The starting design is a nanobody (VHH) directed at a DUF4440 domain-containing protein from Mammaliicoccus sciuri.

Starting nanobody: EVQLVESGGGLVQPGGSLRLSCAASGRTFSSKYMAWYRQAPGKGRELVAGINIFGSTYYADSVKGRFTISRDNAKNTLYLQMNSLRPEDTAVYYCAASNIGLGPGRGDYSDLADYWGQGTLVTVSS

Target: MDASNRKDKSFILNLLDEDFKEIGKSGRMIYKRDIEEGTLHTFDYEISDFIVEKIQKGIVLTTYELINKTDHITTKRSTLWIRKQSEWKMRFHQGTTVKK

This is the structural model for those sequences.
């Protein structure tokens, strides 16, 4: 993972649909251009309970638990994926903090 | 677009070892969930092993302890080390890449792969 950390912003942007949006922690909408213009920080993550649910052809929902090992915060994540031009792209993402 | 080319298949005796390689060309190998599938004659394609972008791995129960998946992001290459091979391991082995699958997951990822290799045949027979 360490050798790929310098490319983290590039690979994230490659996963995003042009109409990608995310609801941030404060409830604010975050769009693809906000990620393109902002600073992306790399953290040590652990992922568990990764589940793939096919909603229909070309539409998939994934859910998982993500632990940021730097600050020890756990979130549950959901991502909506759409199939475009032979590739899966993220259309929507939201994380919810897990309280102890 | 990503092209995947498998190599390293062949004929091997039971108990033997092989190392499969999957060379990837094109964009962002390091951003993909990578996996090995296999298909025996008359059977469906099954997930053998997978490795996510963080290096976490998954193995089918039938190969745990015998097979090891690894990736070299600098060389854009995925590996499968197969030890203690058995006749039931005989199959065409396929390399696959997916944008989906940030972690090792359960279930059939065959529909979710963005890219497939052409396959390499492994035959385990005396």
């Amino acid at each position: 993972m360490d050798a790929s950390n310098r490319k983290d912003k590039s690979f994230i942007l490659n996963l995003l649909d042009e109409d990608f949006k995310e609801i941030g922690k404060s409830g604010r909408m975050i769009y693809k251009r906000d990620i393109e213009e902002g600073t992306l920080h790399t953290f040590d993550y652990e992922i568990s309970d990764f589940i793939v649910e096919k909603i229909q052809k070309g539409i998939v929902l994934t859910t998982y638990e993500l632990i940021n090992k730097t600050d020890h915060i756990t979130t549950k994540r959901s991502t909506l994926w759409i199939r475009k031009q032979s590739e899966w792209k993220m259309r929507f993402h939201q994380g919810t903090t897990v309280k102890k | 677009e990503v092209q995947l080319v498998e190599s390293g298949g062949g004929l091997v005796q039971p108990g033997g070892s092989l190392r499969l390689s999957c060379a990837a060309s094109g964009r962002t190998f390091s951003s993909k969930y990578m996996a090995w599938y296999r298909q025996a004659p008359g059977k469906g394609r099954e997930l053998v092993a997978g490795i996510n972008i963080f290096g976490s791995t998954y193995y089918a129960d039938s190969v745990k302890g015998r097979f090891t998946i690894s990736r070299d992001n600098a060389k854009n290459t995925l590996y499968l080390q197969m030890n203690s091979l058995r006749p039931e391991d005989t199959a065409v082995y396929y390399c696959a890449a997916s944008n989906i699958g940030l972690g090792p997951g359960r279930g059939d990822y065959s529909d979710l792969a963005d890219y497939w290799g052409q396959g390499t045949l492994v035959t385990v027979s005396s």

All structures and binding outcomes here are computed, not measured. Residues are numbered sequentially along each chain, not by an antibody scheme.

The nanobody engages mainly through CDR3. Its N99, I100, Y109 and L112 cover a hydrophobic patch formed by target L15, V52, V60, W81 and W88. Binder D111 pairs with target K54, while binder D114 and Y115 meet target E87. From the other loops, S31 (CDR1) and I53 (CDR2) rest against target F11, and F54 (CDR2) against target Y45. Each step makes a substitution in the incumbent, the best design so far.

## Step 1: N99F

N99F, in CDR3, scores far below the starting design. The asparagine lies against target L15 and W88 and hydrogen-bonds to the W88 backbone. Phenylalanine cannot make that bond and needs more room, which may explain why the variant has no reliable placement.

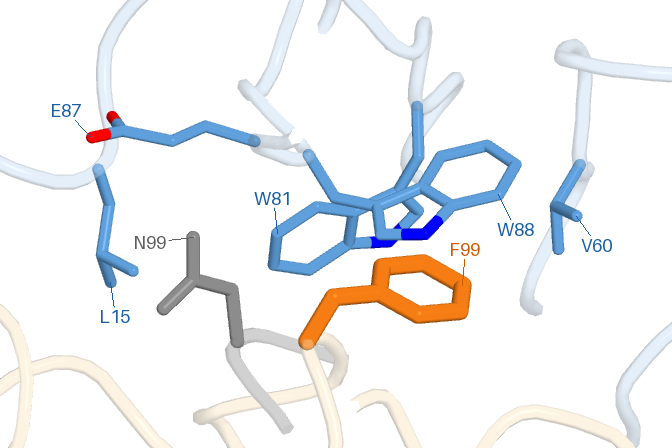
N99F near target L15, W81 and W88, with the old side chain gray, the new one orange and target residues blue. Dashes in these pictures mark polar contacts in a single prediction; the text goes by what most predictions agree on, which may be fewer bonds.

## Step 2: L112W

The CDR3 substitution L112W brings a large predicted loss. Leucine contacts target V52 while its backbone hydrogen-bonds to target W88. With tryptophan the binding mode becomes uncertain, plausibly because the indole is too bulky for a space that suits leucine.

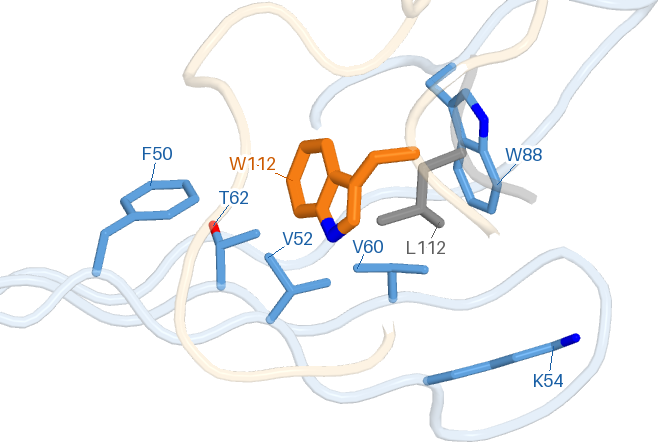
L112W with target V52, V60 and W88.

## Step 3: S110R

S110R ranks level with the incumbent and is not kept. This CDR3 serine has no consistent partner here, and arginine only grazes target K54, apparently too lightly for their like charges to matter.

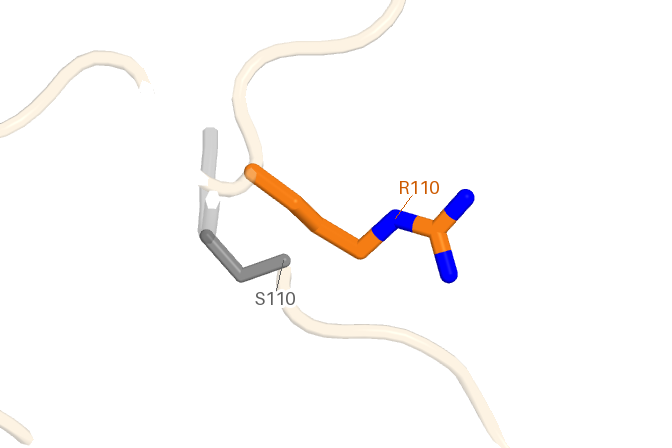
S110R, with no target residue near enough to draw.

## Step 4: D114E

With D114E, the nanobody is predicted to bind more tightly, and the variant becomes the incumbent. Glutamate preserves the aspartate's contact with target E87 and its hydrogen bond to the target W88 backbone, and adds packing against target S86 and W88. Binder Y115 also gains a hydrogen bond to S86. The extra methylene seems to improve the fit enough to offset the nearby negative charge of E87.

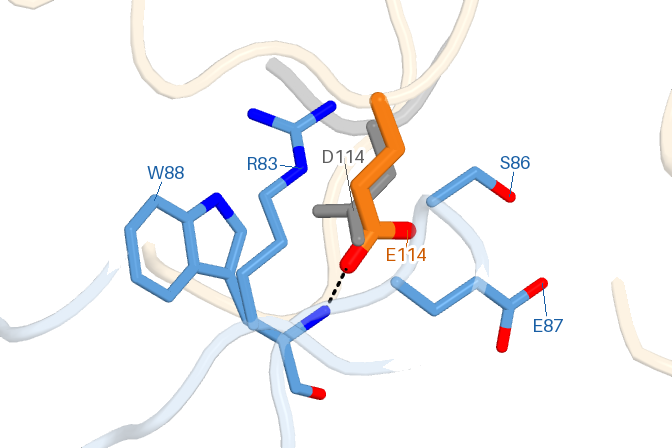
D114E beside target R83, S86, E87 and W88.

## Step 5: G101P

G101P, in CDR3, is disfavored by the calculation. Proline settles against target F50, which glycine only brushes, but the hydrogen bond from binder Y115 to target S86 disappears. Proline restricts the backbone and removes its NH, so the added contact may come at the expense of loop shape.

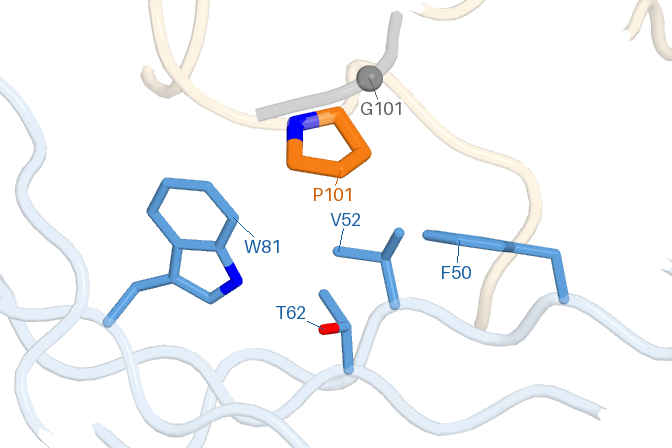
G101P with target F50, V52, T62 and W81.

## Step 6: I100M

I100M ranks lower than the incumbent. Both side chains contact target V60, W81 and W88, so the contacts do not explain the difference. Branched isoleucine may simply suit this site better than flexible methionine.

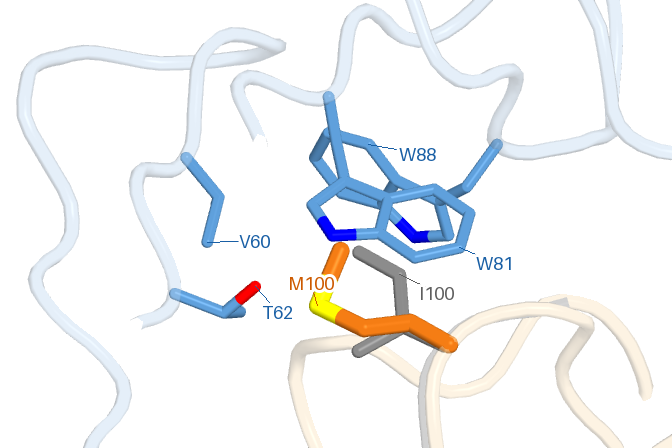
I100M among target V60, T62, W81 and W88.

## Step 7: S31P

In CDR1, S31P is predicted to make binding much weaker. Serine sits against target F11, whereas the proline variant cannot be placed with confidence. The ring may crowd this contact or distort the loop.

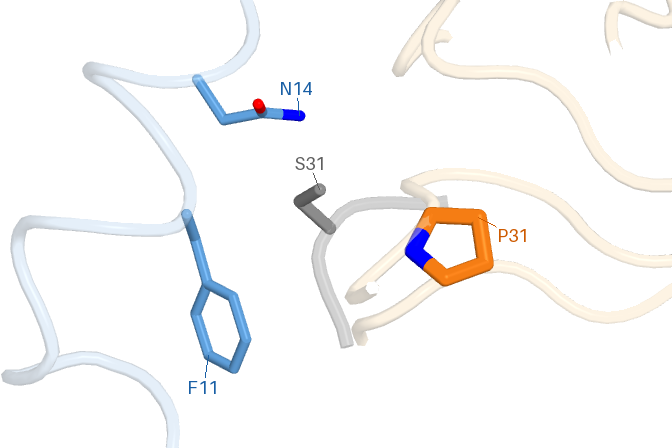
S31P laid onto the earlier design's pose, near target F11 and N14.

## Step 8: F54V

The CDR2 substitution F54V leaves the ranking essentially unchanged and is not adopted. Although binder F54 touches target Y45 in the starting design, it holds no stable contact in the incumbent, and neither does valine. There appears to be little to lose.

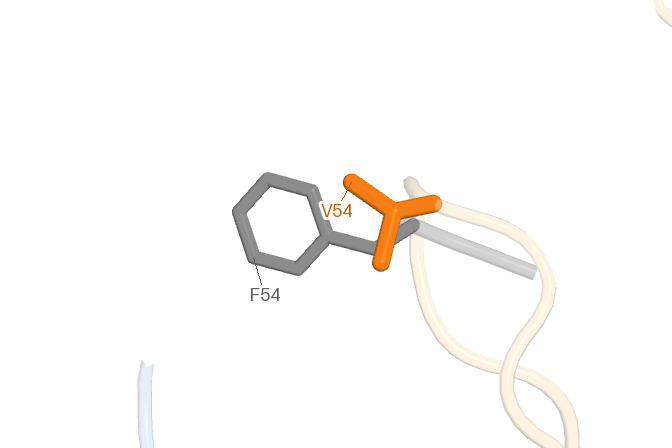
F54V, with the old binder laid onto the new pose and no target residue close enough to draw.

## Step 9: S31V

S31V scores far below the incumbent. In place of the serine's contact with target F11, there is no dependable model of the complex. Valine and proline are both bulkier than serine and lack its hydroxyl, suggesting that small size or polarity matters here, despite the aromatic neighbor.

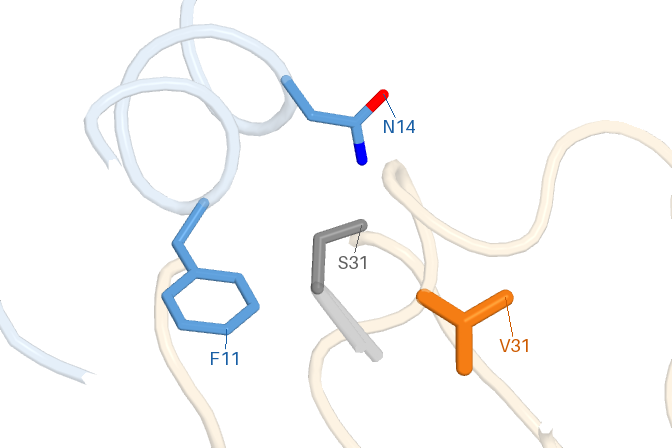
S31V superimposed on the earlier design's pose, with target F11 and N14.

## Step 10: E114Y

The calculation strongly disfavors E114Y. Glutamate fits along target S86, E87 and W88 and hydrogen-bonds to the W88 backbone, while the tyrosine variant finds no convincing pose. Tyrosine removes the like charge beside E87, but its rigid ring probably cannot reproduce that fit.

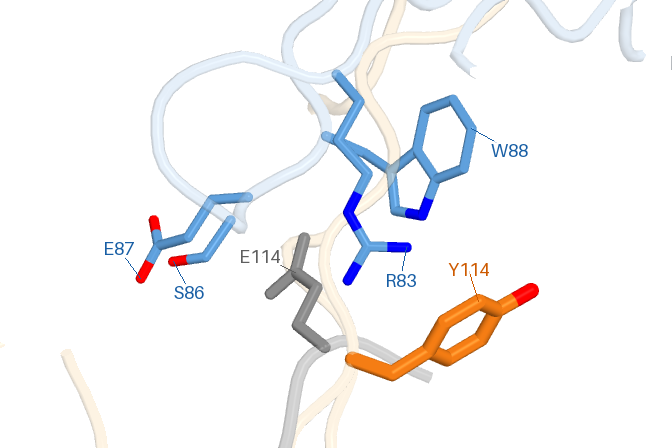
E114Y laid onto the earlier design's pose, beside target S86, E87 and W88.

## Step 11: E114W

E114W also gives a large predicted loss. The variant again lacks a reliable pose. Together with tyrosine, this suggests that the site along target S86 to W88 accommodates a slender hydrogen-bond acceptor much better than a large aromatic group.

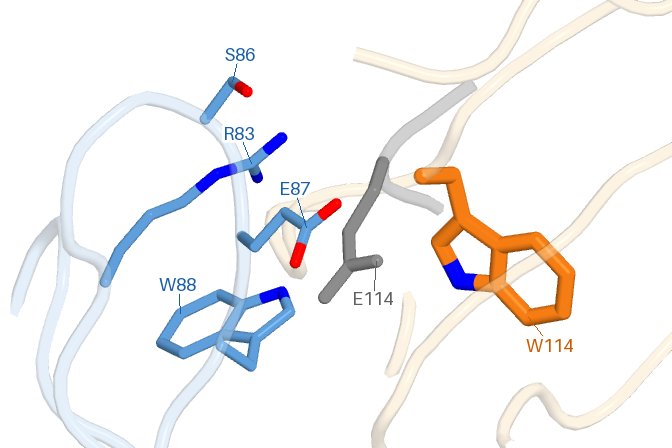
E114W superimposed on the earlier design's pose, with target R83, S86, E87 and W88.

## Step 12: F54H

F54H scores about the same as the incumbent, so phenylalanine stays. Histidine packs against target Y45 and hydrogen-bonds to it, where phenylalanine has no persistent contact. The new bond may merely replace one made with water.

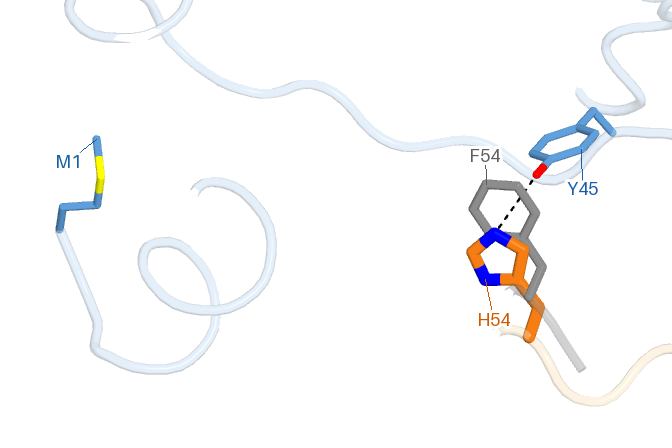
F54H with target M1 and Y45.

## Step 13: D111R

The D111R variant is predicted to bind far more weakly. Aspartate forms a salt bridge with target K54, and with arginine no trustworthy pose emerges. The likely cause is the charge reversal, which replaces attraction to the lysine with repulsion, although added bulk may contribute.

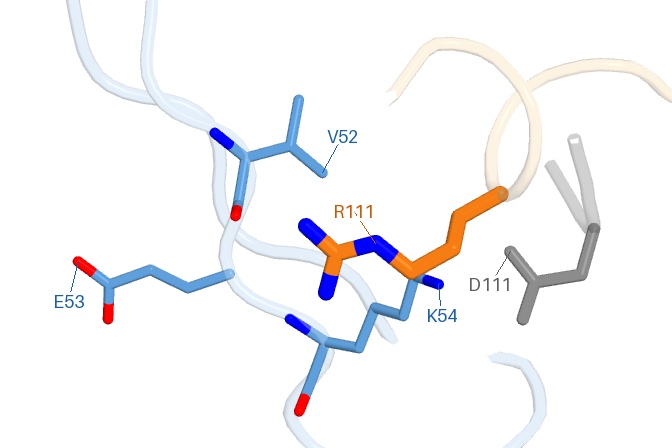
D111R laid onto the earlier design's pose, near target V52, E53 and K54.

## Step 14: N52R

N52R, in CDR2, yields neither a predicted gain nor a loss and is set aside. Asparagine has no regular contact with the target, and arginine only just reaches target I47, consistent with a peripheral position.

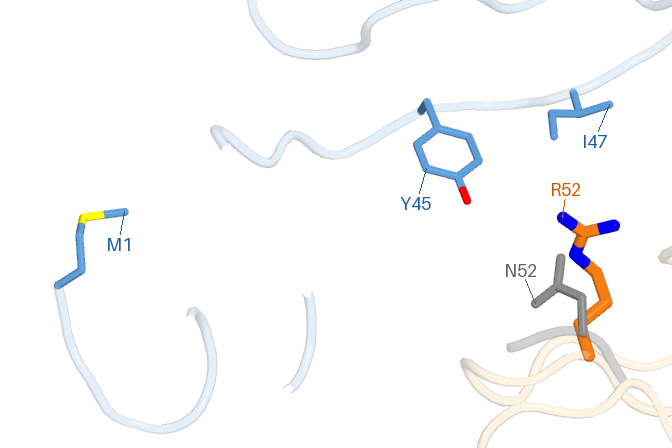
N52R with target M1, Y45 and I47.

## Step 15: G101N

G101N ranks higher and is carried forward with D114E. Asparagine packs against target F50, which glycine hardly reaches. Binder R106 gains backbone-to-backbone hydrogen bonds with target F50 and V52, and binder F54 again meets target Y45. Proline also contacts F50 yet ranks lower, so that contact alone is an unlikely explanation. Asparagine may supply it while letting CDR3 align with the target strand.

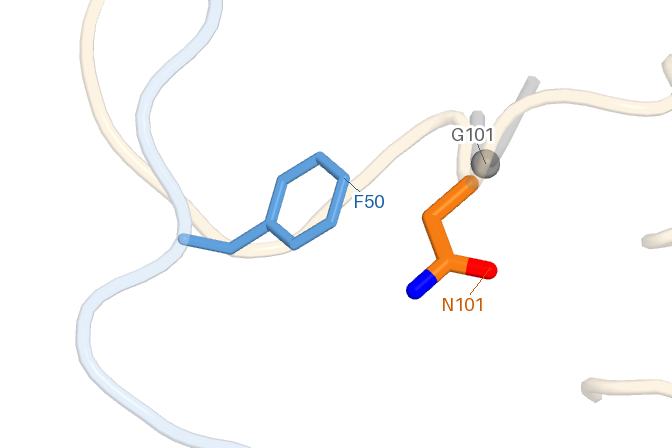
G101N beside target F50.

## Step 16: R106I

R106I, in CDR3, ranks far below the incumbent. Arginine lies against target I51 while its backbone bonds to target F50 and V52, but isoleucine retains only a glancing contact with F50. Binder D108 loses its backbone pairing with V52 and its packing against target K54, and binder S110 loses a backbone hydrogen bond to K54. New contacts, from binder F54 to target I47 and from binder Y109 to the V52 backbone, do not compensate. The side chain at 106 seems to influence how this whole stretch of backbone meets the target.

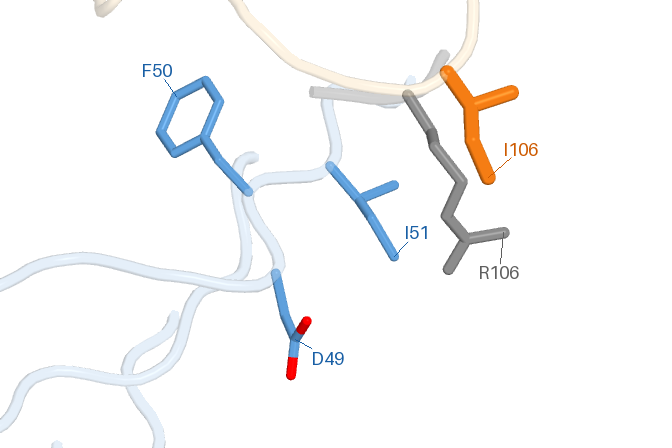
R106I with target D49, F50 and I51.

## The resulting design

The best design is D114E+G101N, which ranks far above the starting nanobody and has a confidently predicted interface.

Its sequence: EVQLVESGGGLVQPGGSLRLSCAASGRTFSSKYMAWYRQAPGKGRELVAGINIFGSTYYADSVKGRFTISRDNAKNTLYLQMNSLRPEDTAVYYCAASNINLGPGRGDYSDLAEYWGQGTLVTVSS

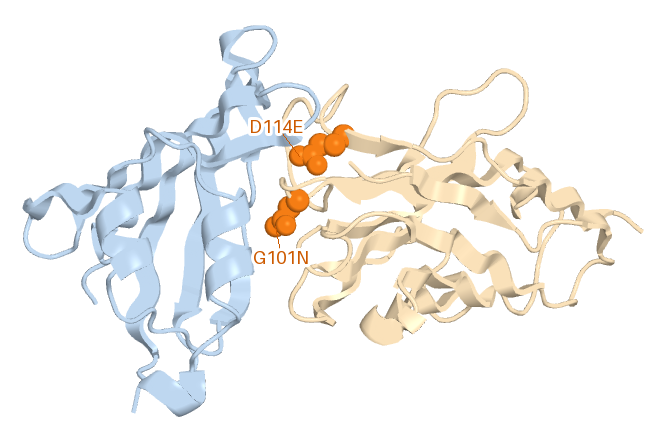
The whole final complex, with the target pale blue, the binder pale orange and the side chains changed by D114E+G101N as orange spheres.

The predictions favor a binder whose CDR3 covers the hydrophobic patch around target W88 and pairs its backbone with target F50 and V52. On the patch, isoleucine is preferred to methionine at binder position 100 and leucine to tryptophan at 112, with a hydrogen-bonding asparagine at 99. Along the strand, asparagine at binder position 101 and arginine at 106 appear to support the pairing. The calculation also favors aspartate at binder position 111 opposite target K54, glutamate at 114 reaching the target W88 backbone, and a small serine at 31 beside target F11.

Binder positions 52, 54 and 110 tolerate the substitutions tried, without predicted gain, although S110 hydrogen-bonds to target K54 in the final design and may be less tolerant there. The predictions argue against large aromatics at binder positions 99, 112 and 114, proline at 31 or 101, valine at 31, isoleucine at 106, and a positive charge at 111.